Student: Which surface of the target does this nanobody cover? The target is a RelE/ParE family toxin from a type II toxin-antitoxin system in Lactobacillaceae.

Target: MMEQWKIIYSNQSRVDLLNIDNYIRYDLLSPMAANRITDKFLNMIKNLNSMPKRYPLYPEEPWYSLGLRYFPVENYIVFYHLEDNKQIVQIIRIMYSGQDISGNLPTKLNN

Starting nanobody: QLQLVESGGGLVQAGGSLRLSCTASGFDSYMGWFRQGPGKEREFVASINVITGRTYYADSVKGRFTISRDNAKNTLYLQMNSLKSEDTAVYYCATGDVLSNRITLVDAWDYWGKGTRVTVSS

Predicted structure:
């Protein structure tokens, strides 16, 4: 019996995904690779509709205490937060693993 | 079960404009418009990725048609400008969990509306 969580992308996470797609497509001149990675993000994020607690909490404060979770997609990291009472998965950010992660994560996950 | 309802079709003179709407009870990764002209197979017109907002157009409509979406109302639009007699068709709204390299393929889309007729007269 599988749970069904609703997936909600924050505005910033939608921008993150589009920026990643645009960079690969236009700066790296690789439209097929852009298509492939975007398809992979959408699929792996959609799978959070089931058992979304399977990925770990981000190990730095304040995000650990705020309940921010994360998982990798190739060279990128997807950050998300759970609203347990509503069974909502909120996608917070999608970031390149080589950038300053802590400096670019939001310090408040509500709103 | 997803429900898609198109509206906005009608009779319009060549060179005119028309805006189609599609209200969805829910959506998948893509929403799009297809059309079927008299005696022809259903063909791709335009699509939008619901998450990224990236748009795609058939060559025959590029520069004349604009697909857009109202996130707050779950409504998909197709603004059709500079209409030609060749644009006469039944227009269908669709949504699906579609791979980006298959968005022009009718059988890749999961849910369809009943269509709205557009007739372009000279």
């Amino acid at each position: 019996m599988m749970e069904q969580w609703k997936i909600i992308y924050s505005n910033q996470s939608r921008v993150d995904l589009l920026n990643i797609d645009n960079y690969i497509r236009y700066d790296l001149l690789s439209p097929m690779a852009a298509n492939r990675i975007t398809d992979k993000f959408l699929n792996m994020i959609k799978n959070l509709n089931s058992m979304p607690k399977r990925y770990p909490l981000y190990p730095e404060e304040p995000w650990y205490s705020l309940g921010l979770r994360y998982f990798p997609v190739e060279n990128y990291i997807v950050f998300y937060h759970l609203e347990d009472n509503k069974q909502i998965v909120q996608i917070i950010r999608i970031m390149y693993s080589g950038q300053d992660i802590s400096g670019n994560l939001p310090t408040k996950l509500n709103n | 079960q997803l429900q898609l309802v198109e509206s906005g079709g009608g009779l319009v003179q060549a060179g005119g404009s028309l805006r189609l709407s599609c209200t969805a009870s829910g959506f998948d990764s893509y929403m799009g418009w297809f059309r079927q002209g008299p005696g022809k197979e259903r063909e791709f017109v335009a699509s939008i990725n619901v998450i990224t907002g990236r748009t795609y157009y058939a060559d025959s409509v590029k520069g004349r048609f604009t697909i857009s979406r109202d996130n707050a109302k779950n409504t998909l639009y197709l603004q059709m400008n500079s209409l030609k007699s060749e644009d006469t068709a039944v227009y269908y709204c669709a949504t699906g969990d579609v791979l980006s390299n298959r968005i022009t393929l009718v059988d890749a889309w999961d849910y369809w509306g009943k269509g709205t007729r557009v007739t372009v007269s000279s």

Tutor: It covers a mostly helical face where leucines lie among charged and polar residues. Every structure and outcome here is a computed prediction, not a measurement. Numbering runs sequentially along each chain, without an antibody scheme. Each step makes a swap in the parent sequence, meaning the best binder so far.

Student: Should I prioritize D97->Y when choosing binders to make?

Tutor: No, predicted binding falls sharply. Binder D97 forms a salt bridge with target K46, and with tyrosine the nanobody has no reliable placement. Losing the negative charge is a likely cause.

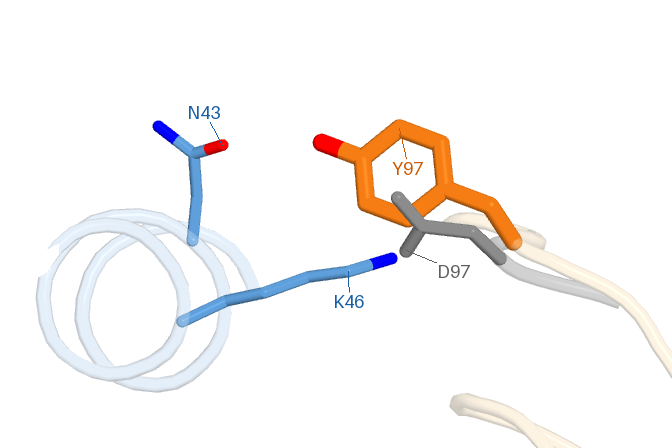
D97->Y overlaid on the parent pose near target N43 and K46, with the old side chain gray, the new one orange and target residues blue. Only one of the repeated predictions is pictured each time, with dashes for its possible hydrogen bonds; the text counts only contacts that most of the models share.

Student: What does D97->W do to complex formation?

Tutor: It is predicted to be disfavoured, and the binding geometry is uncertain. Tryptophan also cannot form the salt bridge with target K46, so aromatic bulk seems a poor substitute for a small acid.

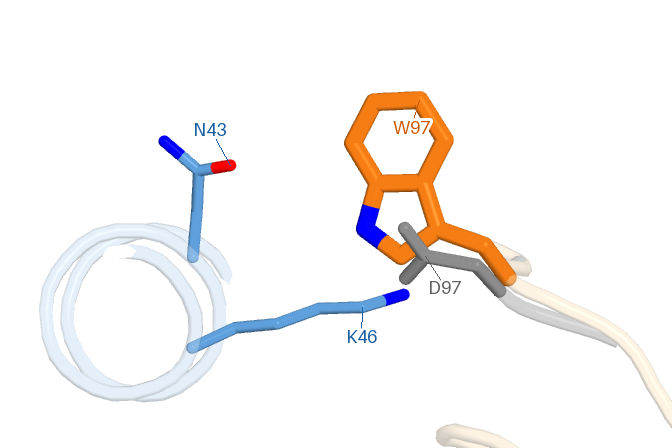
D97->W overlaid on the parent pose near target N43 and K46.

Student: So if I introduce I51->E, does binding go down?

Tutor: Yes, it drops steeply in the prediction. Binder I51 rests against target Y9 and L42 and makes a backbone hydrogen bond to target R14. The variant finds no convincing fit, plausibly because burying a charge on that greasy patch is costly.

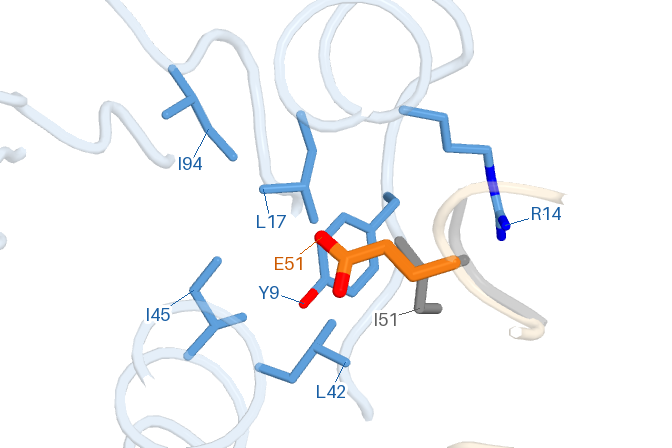
I51->E overlaid on the parent pose near target Y9, R14, L17 and L42.

Student: How does S100->K alter the interaction?

Tutor: The modelled interaction is greatly diminished. Binder S100 touches target N35 and hydrogen bonds to target D39 through both backbone and side chain. Lysine gives no dependable pose. It could in principle pair with an aspartate, but may be too long for this spot.

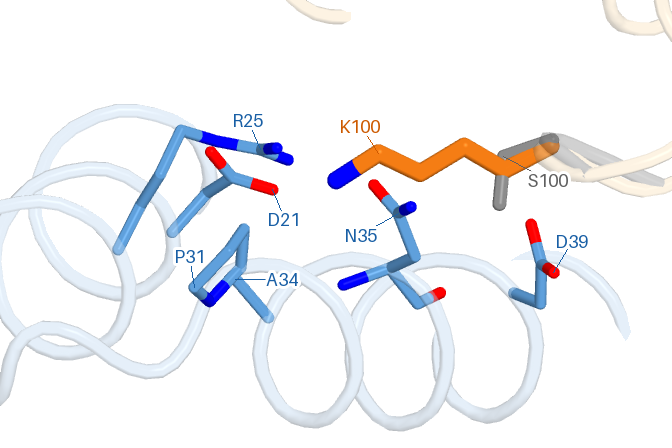
S100->K overlaid on the parent pose near target R25, A34, N35 and D39.

Student: Is R54->K one to prioritize?

Tutor: No, expected binding falls a long way. Binder R54 forms a salt bridge with target D21, hydrogen bonds to target N22 and Y26, and lies against target R25 despite their like charges. Lysine keeps the charge, yet its placement is unresolved, suggesting that arginine's flat, branched hydrogen-bonding tip matters.

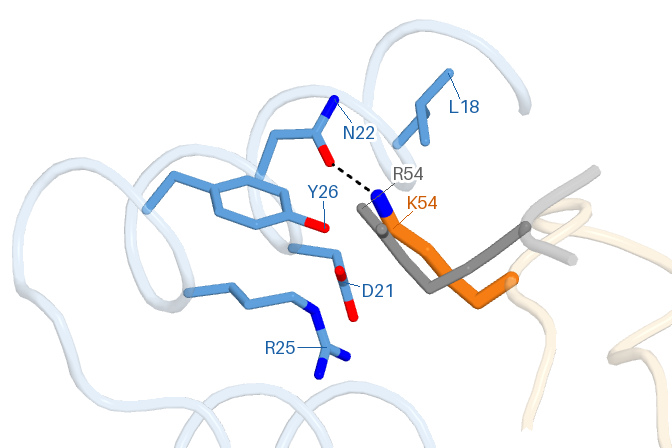
R54->K with target D21, N22, R25 and Y26.

Student: What do you predict for complex formation with T52->D?

Tutor: It should be strongly disfavoured. Binder T52 sits on target L17 and L18, and no trustworthy arrangement emerges with aspartate. Leucines probably offer a carboxylate nothing in return for the water it must shed.

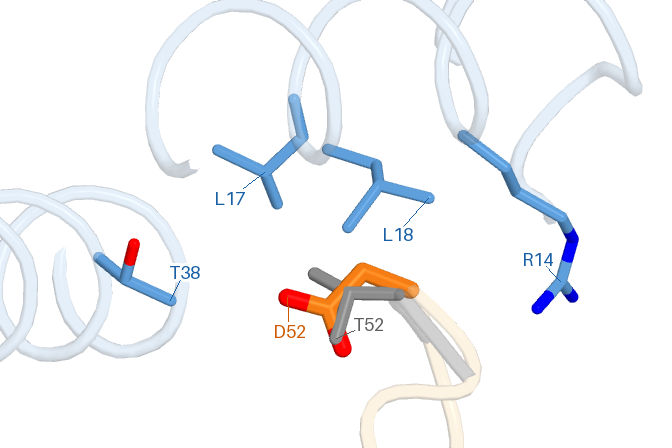
T52->D overlaid on the parent pose near target R14, L17, L18 and T38.

Student: Does binding go down with R54->S?

Tutor: Yes, computed binding drops heavily, with no settled pose. Serine is presumably too short to span target D21, N22 and Y26 as arginine does.

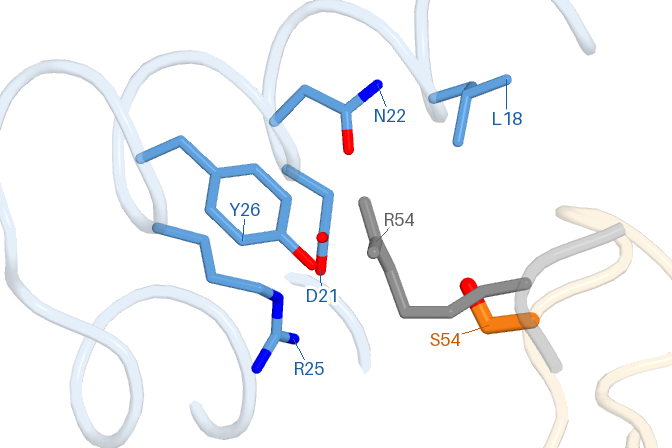
R54->S with target D21, N22, R25 and Y26.

Student: How does the interaction respond to I51->D?

Tutor: It is predicted to be much diminished. As with glutamate, the complex is poorly defined. Target R14 is nearby, but its charge apparently cannot compensate for putting an acid against target Y9 and L42.

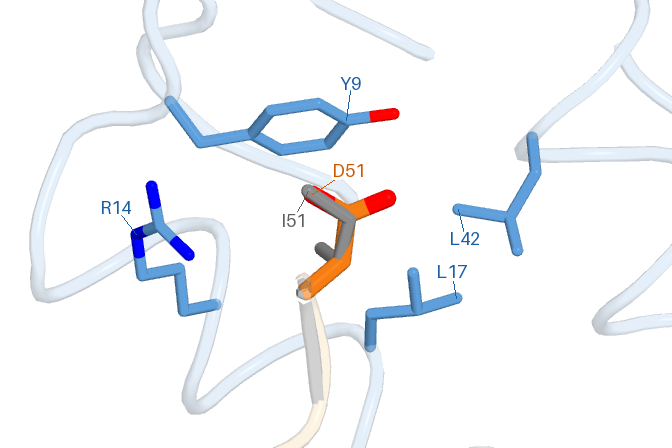
I51->D overlaid on the parent pose near target Y9, R14, L17 and L42.

Student: Should R54->H be a priority?

Tutor: No, predicted binding falls, and the nanobody cannot be placed with confidence. Histidine can hydrogen bond, but it is shorter than arginine and mostly neutral, so it probably pairs less well with target D21.

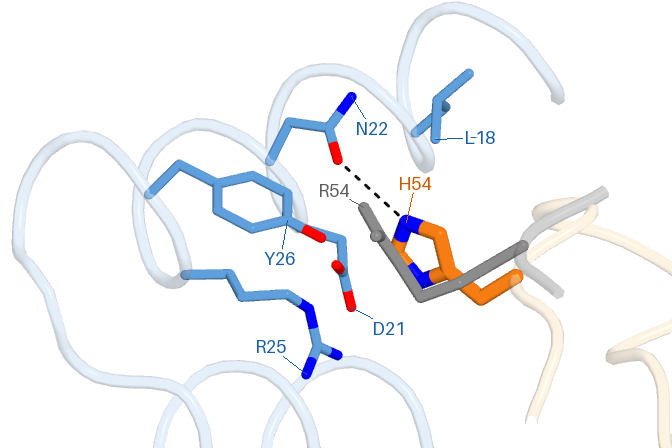
R54->H with target D21, N22, R25 and Y26.

Student: How does complex formation fare with D28->S?

Tutor: It is predicted to be strongly disfavoured. Binder D28, like D97, forms a salt bridge with target K46. Serine removes that charge, which may contribute, though there is no reliable structure to confirm it.

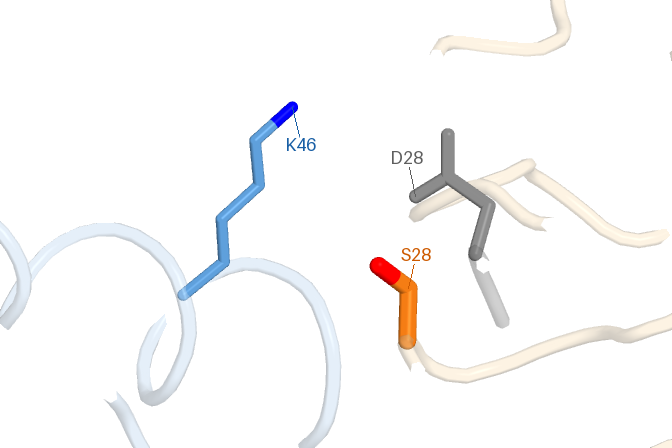
D28->S with target K46.

Student: If I introduce S100->T, does binding drop?

Tutor: No, it holds about steady in the prediction, and the parent sequence keeps serine. Threonine preserves the contact with target N35 and the hydrogen bonds to target D39, so a small hydroxyl side chain seems to suit. Elsewhere, binder R54 gains contact with target L18, and binder N101 hydrogen bonds to target N35. The bridge from binder D28 to target K46 disappears, so that bridge alone may not explain the D28->S result.

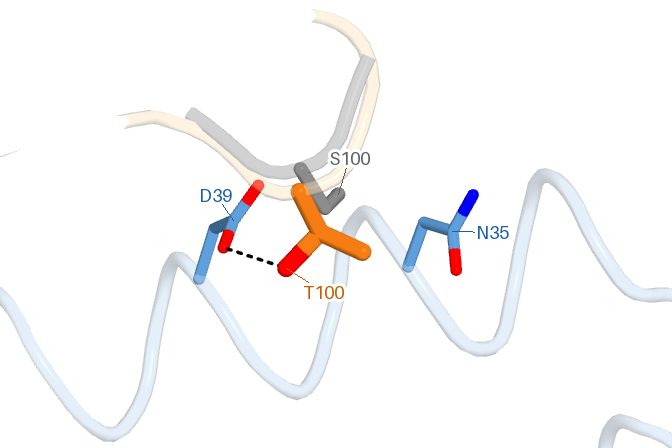
S100->T with target N35 and D39.

Student: How does T52->I change the interaction?

Tutor: The modelled interaction is enhanced, and I52 enters the parent sequence. Isoleucine keeps threonine's contacts with target L17 and L18 and also reaches target D21. It is branched like threonine but larger and nonpolar, which probably matches the leucines better and fits the poor result with aspartate.

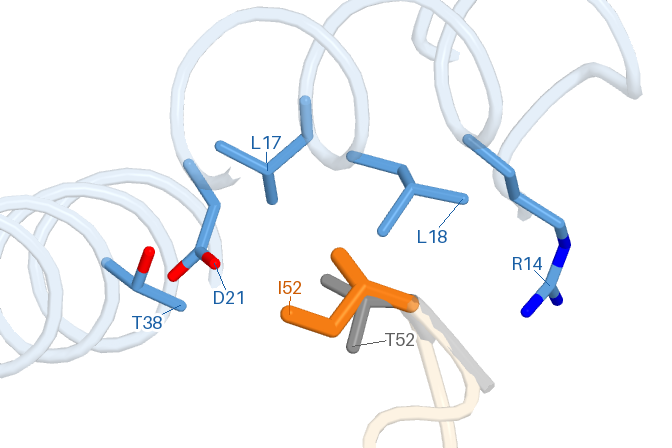
T52->I with target L17, L18 and D21.

Student: With I52 in place, should I prioritize L99->Y?

Tutor: No, predicted binding falls sharply. Binder L99 leans on target D39, whereas tyrosine lies against target N43, K46 and N47, hydrogen bonding to N47. The nanobody shifts, so that its I52 meets target T38 and its R54 touches and hydrogen bonds to target N35. Meanwhile, binder D28 loses its bridge to target K46, and binder V50 and I51 lose their backbone hydrogen bonds to target R14. The ring seems to win its contacts at the expense of the overall fit.

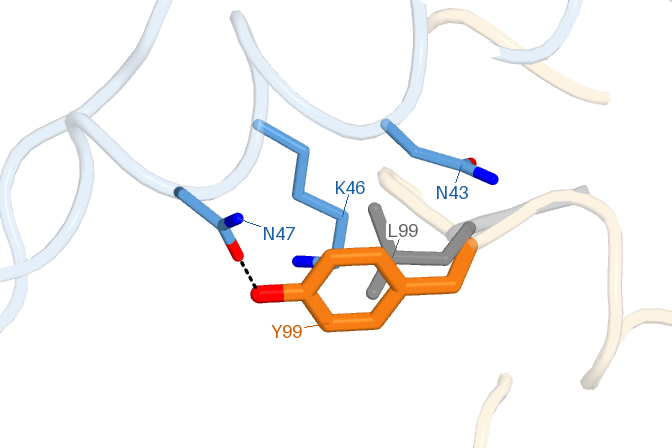
L99->Y near target N43, K46 and N47, with the parent overlaid on the new pose.

Student: What is the outlook for complex formation with R54->E?

Tutor: It is predicted to be heavily disfavoured, with no clear binding geometry. Reversing the charge likely turns arginine's attraction to target D21 into repulsion, which neighbouring target R25 does not appear to offset.

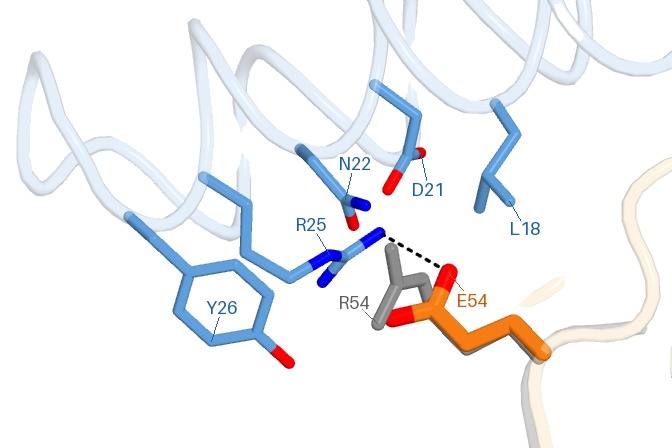
R54->E with target D21, N22, R25 and Y26.

Student: And with S29->N, does binding go down?

Tutor: No, predicted binding goes up, and N29 joins I52 in the parent sequence. Binder S29 has no consistent contact, while the longer asparagine reaches target L42. That extra packing may explain the gain, even though binder I51 loses its backbone hydrogen bond to target R14.

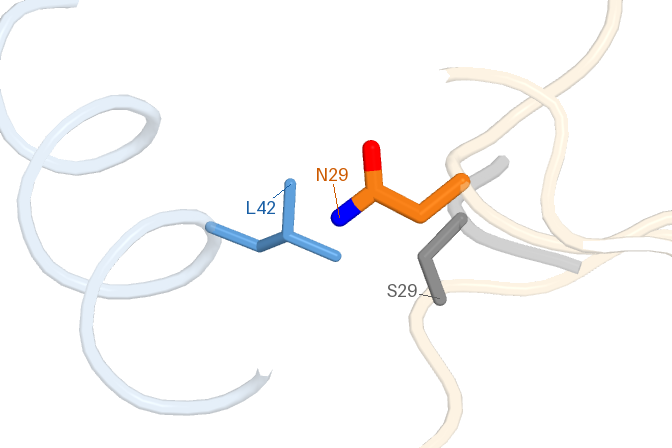
S29->N with target L42.

Student: What does I51->Q do to the interaction?

Tutor: The computed interaction is diminished. Binder I51 now lies against target Y9, R14 and L42, and glutamine keeps only Y9 and L42. Binder V50 also loses its backbone hydrogen bond to target R14. New hydrogen bonds from binder Y30 to target D39 and binder Y56 to target N35 apparently do not compensate. Even uncharged, a polar side chain seems less suitable here.

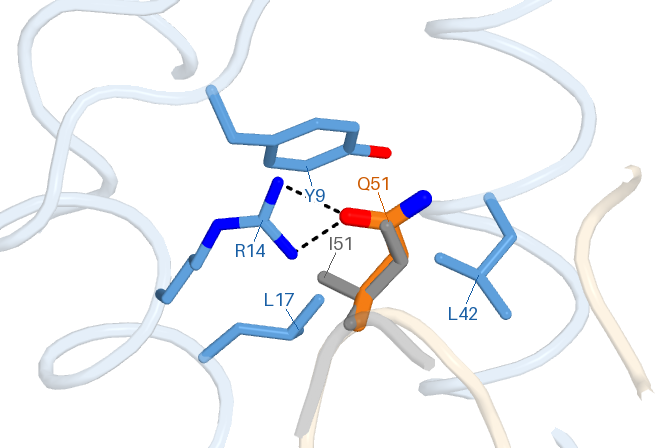
I51->Q with target Y9, R14, L17 and L42.

Student: Would you prioritize R54->D?

Tutor: No, expected binding falls steeply, and the pose is undetermined. Aspartate probably repels target D21 and lacks arginine's reach toward target N22 and Y26.

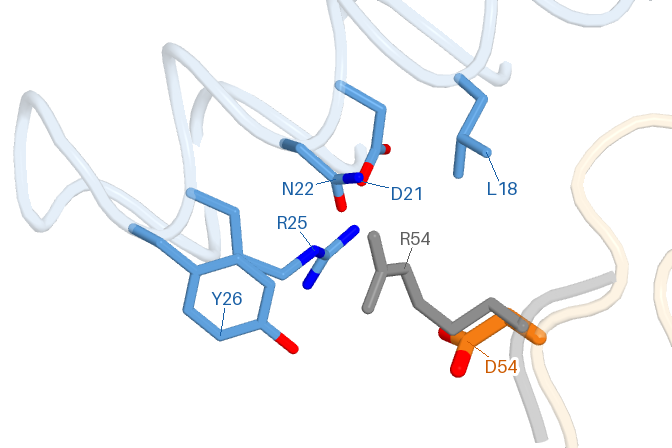
R54->D with target D21, N22, R25 and Y26.

Student: Which design comes out best overall?

Tutor: The one carrying T52->I and S29->N. It is predicted to bind far better than the starting nanobody, with moderate confidence in its modelled interface.

Its sequence is: QLQLVESGGGLVQAGGSLRLSCTASGFDNYMGWFRQGPGKEREFVASINVIIGRTYYADSVKGRFTISRDNAKNTLYLQMNSLKSEDTAVYYCATGDVLSNRITLVDAWDYWGKGTRVTVSS

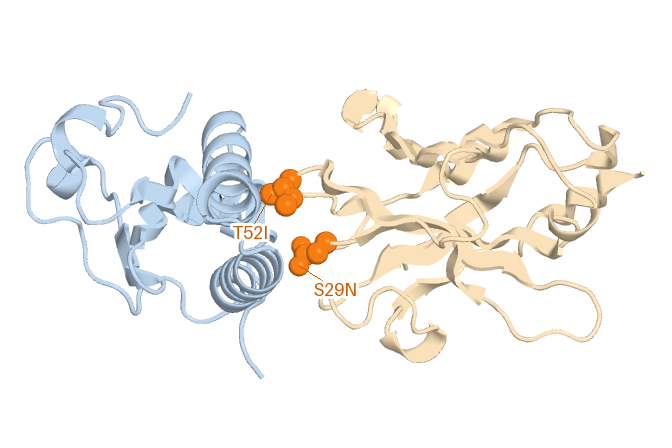
The final complex, with the target pale blue, the binder pale orange and the changed side chains, N29 and I52, as orange spheres.

Student: So what does this target want from a binder?

Tutor: The predictions favor a nonpolar centre, with binder I51 against target Y9, R14 and L42, and binder I52 against target L17, L18 and D21. Binder N29 adds packing on target L42, while binder V50 makes a backbone hydrogen bond to target R14.

Around that centre, they favor arginine at binder position 54 for target D21, N22 and Y26, and aspartates at binder positions 28 and 97 for target K46. Near target D39, they prefer leucine at binder position 99 and serine or threonine at 100.

In the binder, they argue against acids at 51 or 52, glutamine at 51, serine at 28, aromatic bulk at 97 or 99, lysine at 100, and every replacement tried for R54, even lysine.